User: The target is a bacterial nucleotidyltransferase domain-containing protein: MDIESIKNIVAQWADSEPLVTKAYIFGSRARGDYRKDSDLDVAIEIEMEPGDESKLATWLCEKQGLEESLSRLIPYDLQLEYLNGDETPNVLSGVERESRPGKTGQWHK
The starting minibinder is: PPLLRFDPDRPGAPEARPHMDILGSIARRNGISVEELVRRVKDSGRTEYSSDEDFFNHAMAVARQ

Computed backbone of the complex, before any changes:
């Protein structure tokens, strides 16, 4: 499956998930240096569910369901990561690094 | 660092507040009080966690019981 097909799948998935506000493909598949069996790395920004104390609480409670729903759509092992600006510096660095050169898959609501 | 210093007998301690905020969200989603969730964590007998995420995954598991 090529990167453009992966981008479209992730974009449609993110649009279907009310909590997801942004999605990014990063890692080896975004860089183009992947192996056939490489994971798909996806970072998401989310809204805080009403009644939760933080976005991190929403993420911890919703992660499994979000992983299951996206994993059904792709033929790779999924690494789904939470992105929240400077609170998630390792994920942020990976997303920022892989947006150059050539834009990686990014979806905004 | 790991949450090894979170004392479920002292949820009001200043160092427990960030943890209690997240536990509150977990409890609400499962229809229980945060006090009941803390009781289940204590009753599980588990006292050591490799990370904050490990602790909160355990808390979510006992919340569903």
How does it sit?

Expert: The binder's first and third helices meet a target loop, Glu49 to Ser54, and the helix after it. Binder Ile22, Phe56 and Met60 gather around target Leu60. Binder Arg28 and Arg29 form salt bridges with target Asp52, Arg29 also with target Glu62, and binder Glu53 with target Lys63. All structures here are modelled, so every effect on binding is a prediction, not a measurement.

User: Take that binder as the parent. Does asparagine in place of Arg28 make it better or worse?

Expert: Worse, by prediction. Arg28, in the first helix, touches target Gly51, hydrogen-bonds to its backbone and pairs with target Asp52. Short, neutral asparagine probably cannot replace that, and the candidate has no reliable pose.

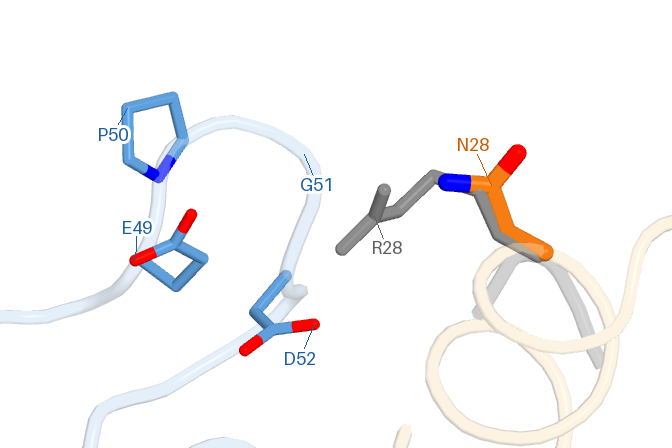
Asparagine in place of Arg28 near target Gly51 and Asp52, with the old side chain gray, the new orange and target residues blue. Only one of the repeated predictions is pictured each time, with dashes for its possible hydrogen bonds; the text goes by what most predictions agree on, which may be fewer bonds.

User: What is the expected effect of valine in place of Phe56?

Expert: It is expected to enhance binding greatly, and becomes the parent. Both side chains pack against target Leu60 from the third helix. Binder Asp52 now reaches Leu60 too, though some first-helix contacts lapse. The smaller side chain may let the helix settle closer.

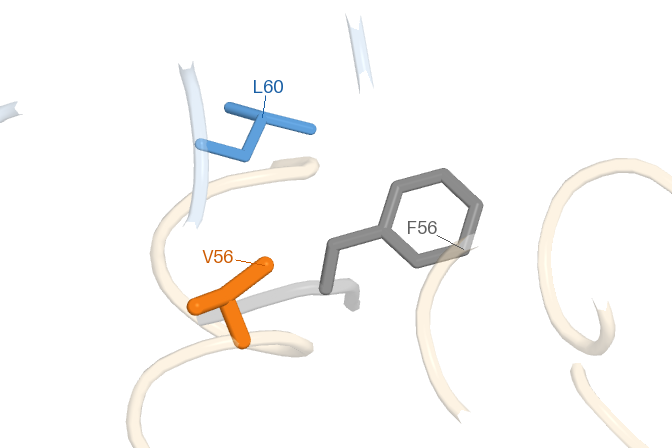
Valine in place of Phe56, with target Leu60.

User: Is methionine in place of Ile26 a gain or a loss?

Expert: Seemingly a wash in the model, so the parent stays. Methionine packs against target Cys61, which isoleucine only grazes, but binder Met60 loses that contact, suggesting an even trade.

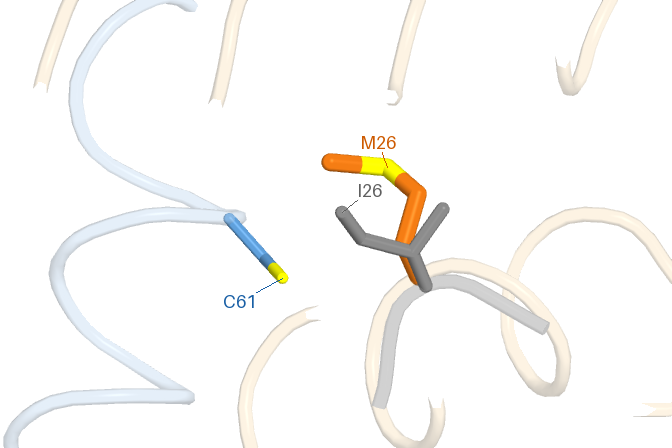
Methionine in place of Ile26, with target Cys61.

User: Would tyrosine in place of Arg29 disrupt binding?

Expert: Yes, severely, the prediction says. From the first helix, Arg29 bridges target Asp52 and Glu62 while resting against Cys61. Tyrosine lacks the charge for that acidic site, and no dependable pose emerges.

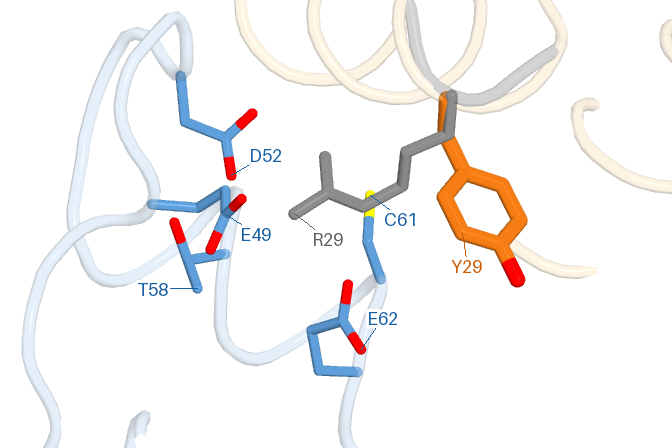
Tyrosine in place of Arg29, overlaid on the parent's pose near target Asp52 and Glu62.

User: Better or worse with arginine in place of Gly24 and valine in place of Arg29?

Expert: Far worse, as computed, with no convincing placement. Gly24 has no regular target contact, while valine cannot keep Arg29's salt bridges. That loss is the likelier cause, though the substitutions are not separated.

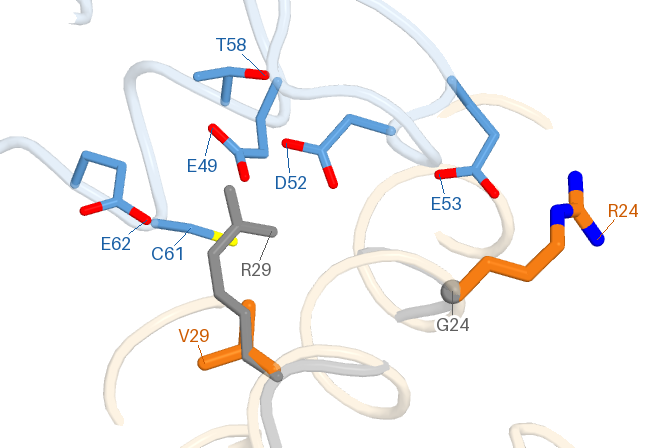
Arginine in place of Gly24 and valine in place of Arg29, overlaid on the parent's pose near target Asp52, Glu53 and Glu62.

User: What should lysine in place of Arg28 do?

Expert: It is expected to have little effect, and the parent stays. Lysine stops packing on target Gly51 but keeps the parent's hydrogen bond to the target's Pro50 backbone and its salt bridge to Asp52. A long, positive side chain seems sufficient.

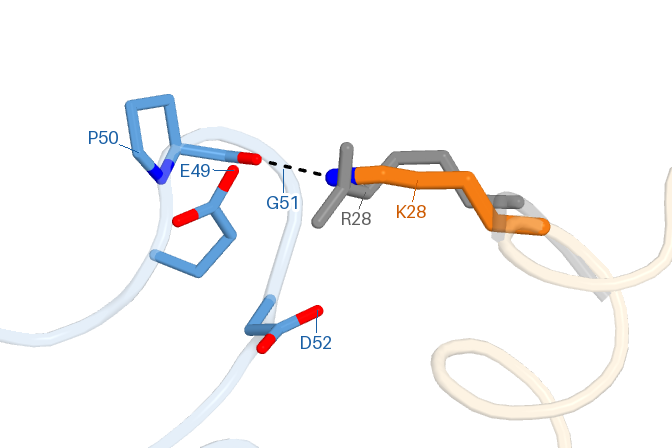
Lysine in place of Arg28, with target Pro50, Gly51 and Asp52.

User: Is isoleucine in place of Val56 a gain or a loss?

Expert: A predicted loss. Isoleucine still meets target Leu60, but binder Asp52 no longer does. As with phenylalanine, extra bulk may hold the third helix away.

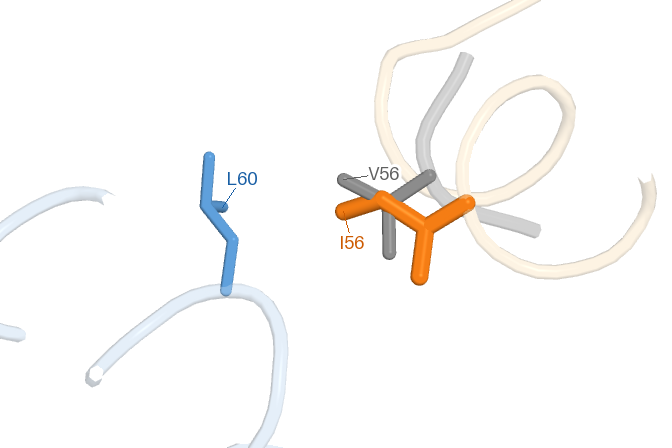
Isoleucine in place of Val56, with target Leu60.

User: Would serine in place of Arg29 disrupt binding?

Expert: Yes, modelled binding falls sharply and the pose is uncertain. Serine is polar but presumably lacks the reach and charge to link target Asp52 and Glu62.

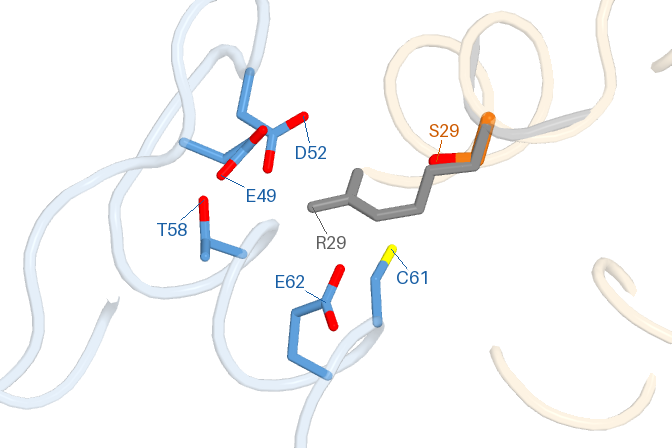
Serine in place of Arg29, overlaid on the parent's pose near target Asp52 and Glu62.

User: Does leucine in place of Arg29 make a better or worse binder?

Expert: A far worse one, by prediction, without a trustworthy pose. Leucine might mimic arginine's packing on target Cys61, but offers the neighbouring acids nothing.

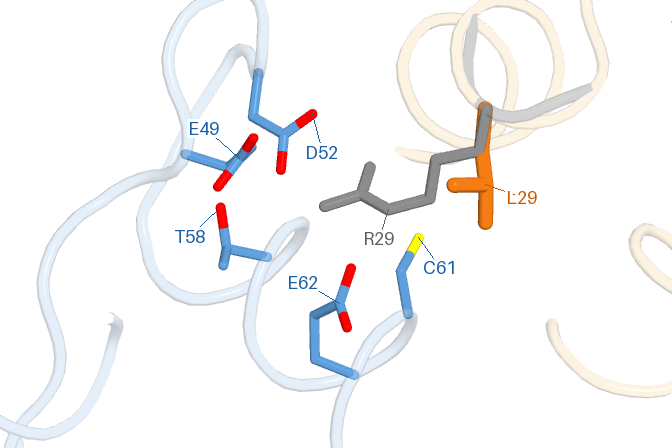
Leucine in place of Arg29, overlaid on the parent's pose near target Asp52, Cys61 and Glu62.

User: What is expected from threonine in place of Arg29 with isoleucine in place of Val56?

Expert: Greatly diminished binding is expected, and the pose is unresolved. Threonine gives up the salt bridges, and isoleucine beside target Leu60 is already unfavorable alone, so both may contribute.

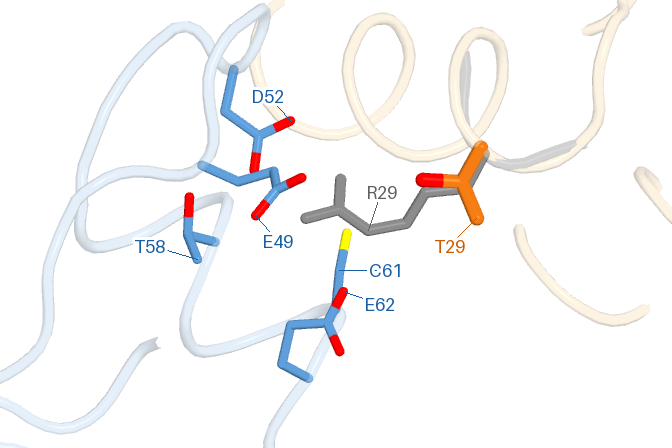
Threonine in place of Arg29, overlaid on the parent's pose near target Asp52 and Glu62.

User: Gain or loss for aspartate in place of Ser25 with asparagine in place of the binder's Asp52?

Expert: A large predicted loss, with no firm pose. In the parent, Ser25 hydrogen-bonds to target Asp52, and binder Asp52 lies against target Leu60. Aspartate at 25 could repel the target's acid, but neither substitution is isolated.

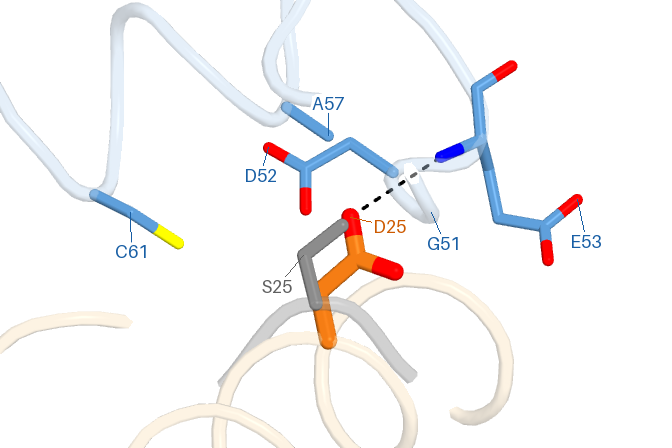
Aspartate in place of Ser25, with target Asp52, Glu53 and Ala57.

User: Would phenylalanine in place of His19 with tyrosine in place of the binder's Asp52 disrupt binding?

Expert: No, the pair enhances predicted binding and is carried forward. Position 19 has no lasting target contact either way, and tyrosine only brushes target Leu60, where aspartate packs. The contacts neither explain the gain nor show which substitution supplies it.

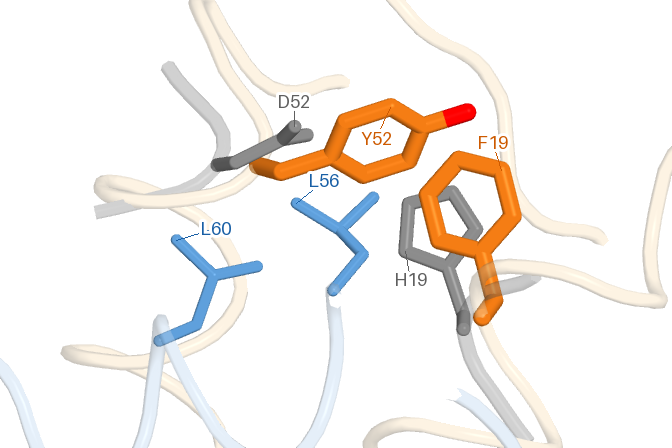
Phenylalanine in place of His19 and tyrosine in place of binder Asp52, with target Leu56 and Leu60.

User: Better or worse with lysine in place of the binder's Glu53?

Expert: Far worse in the model. This third-helix glutamate forms a salt bridge with target Lys63. Lysine puts positive beside positive, probably turning attraction into repulsion.

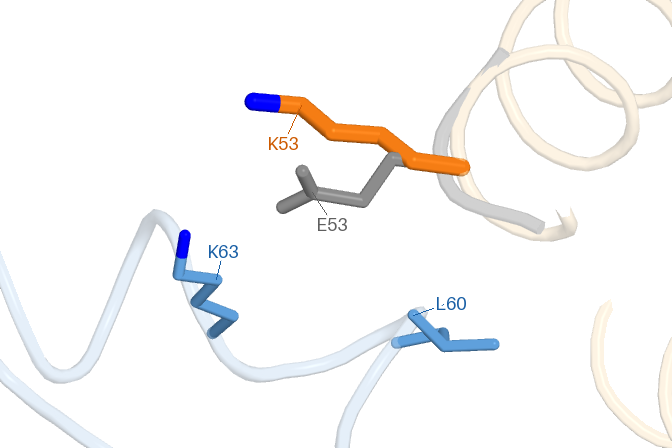
Lysine in place of binder Glu53, with target Leu60 and Lys63.

User: What is the expected effect of histidine in place of Arg29?

Expert: It is expected to diminish binding greatly, leaving no credible pose. Histidine is shorter and mostly neutral, so it likely cannot hold target Asp52 and Glu62 together.

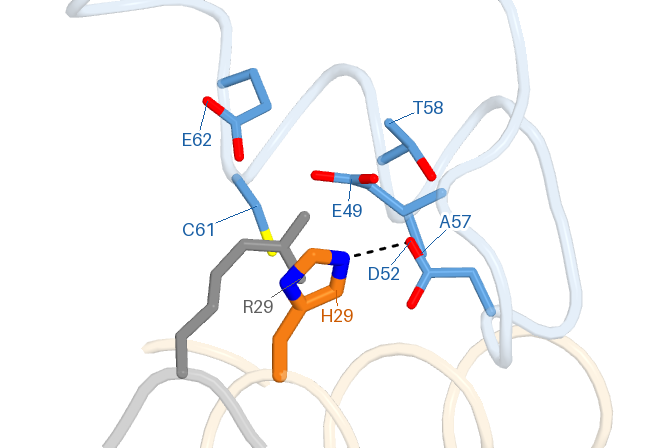
Histidine in place of Arg29, with target Asp52, Cys61 and Glu62.

User: Is valine in place of Ile22 with phenylalanine in place of Tyr52 a gain or a loss?

Expert: Seemingly a large loss, as computed. Position 22 still packs on target Ala57 and Leu60, and position 52 still skims Leu60. Binder Asp21 now sits near the like-charged target Glu53. That repulsion or valine's thinner packing could contribute, but the cause is unclear.

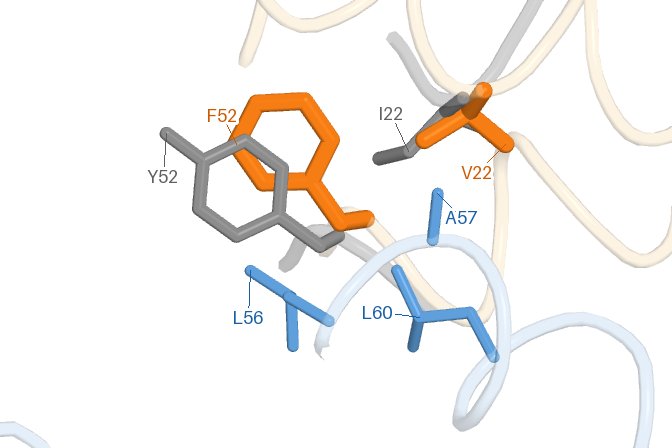
Valine in place of Ile22 and phenylalanine in place of Tyr52, with target Leu56, Ala57 and Leu60.

User: Would alanine in place of Ser25 disrupt binding?

Expert: No, it enhances predicted binding and becomes the parent. The hydrogen bond to target Asp52 goes, but alanine packs against target Ala57, and binder Tyr52 now rests on target Leu56. A small, nonpolar, helix-favoring residue apparently fits better.

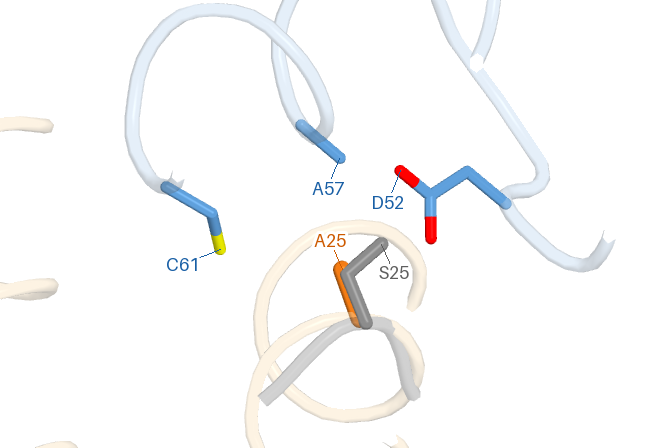
Alanine in place of Ser25, with target Asp52, Ala57 and Cys61.

User: Better or worse with lysine in place of Arg17?

Expert: Neither; predicted binding stays comparable and the parent stands. This first-helix arginine has no consistent target contact, and lysine only grazes target Glu53, so the position seems peripheral.

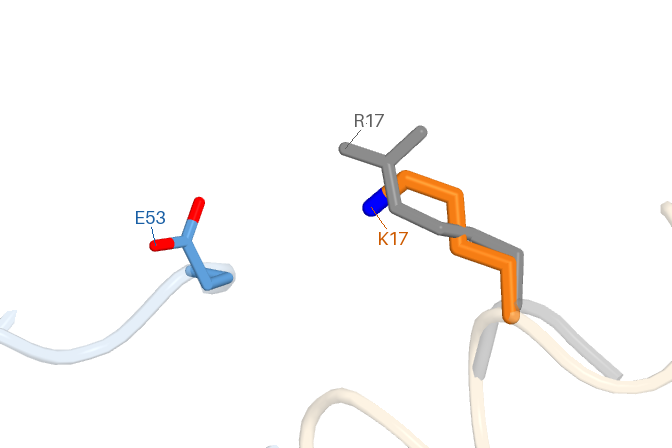
Lysine in place of Arg17, with target Glu53.

User: What should tyrosine in place of Arg29 do on this parent?

Expert: It is again expected to weaken binding greatly, with no reliable pose. The gains elsewhere apparently cannot offset losing the salt bridges to target Asp52 and Glu62.

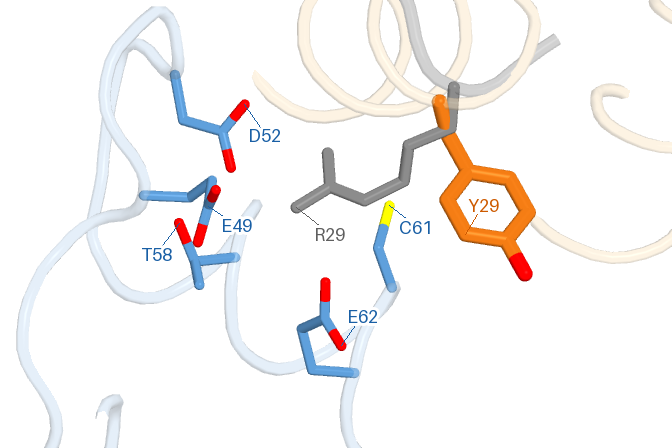
Tyrosine in place of Arg29, with target Asp52, Cys61 and Glu62.

User: Is phenylalanine in place of Tyr52, alone, a gain or a loss?

Expert: Seemingly neither in the model, so tyrosine stays. Both rings pack on target Leu56, making the hydroxyl look dispensable. This points to Val22 in the earlier pair's loss, though the parent differs.

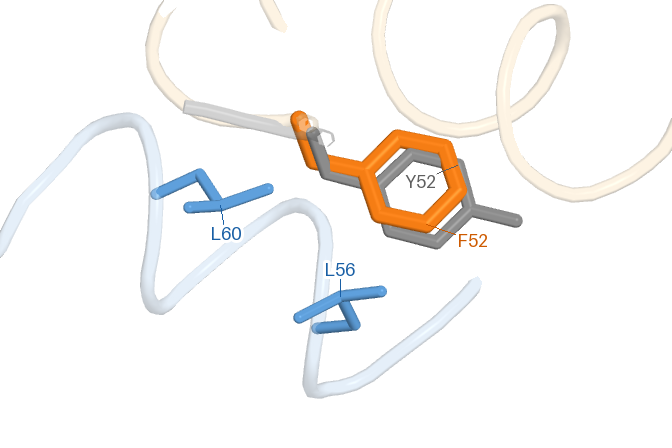
Phenylalanine in place of Tyr52, with target Leu56 and Leu60.

User: Which design is best overall, and what does this target want?

Expert: The best carries Phe19, Ala25, Tyr52 and Val56: PPLLRFDPDRPGAPEARPFMDILGAIARRNGISVEELVRRVKDSGRTEYSSYEDFVNHAMAVARQ

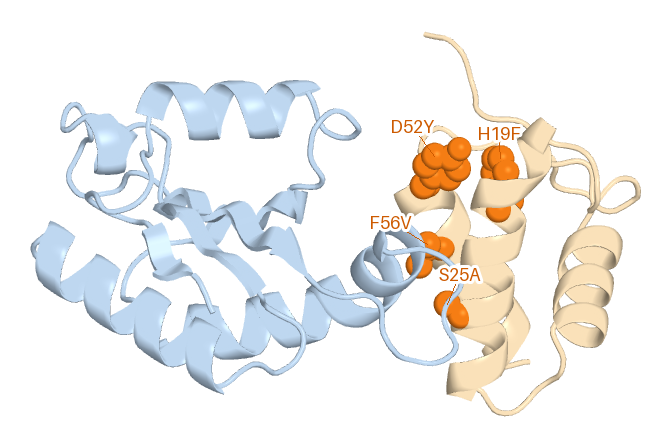
The final complex, target pale blue and binder pale orange, with side chains that differ from the start as orange spheres.

It is predicted to bind far better than the start, with a confidently modelled interface.

The predictions favor matched charges around compact nonpolar packing. On the binder, they call for arginine at 29 between target Asp52 and Glu62, arginine or lysine at 28 for the target's Pro50 to Asp52 loop, and glutamate at 53 facing target Lys63. For packing, they favor valine at 56 against target Leu60, alanine at 25 against target Ala57, and probably isoleucine at 22 against both. Either aromatic ring tried at 52 suits target Leu56, although tyrosine's benefit is not separated from Phe19's.

They disfavor replacing Arg29, a short neutral residue at 28, positive charge at 53, side chains bulkier than valine at 56 and, less certainly, an acid at 25.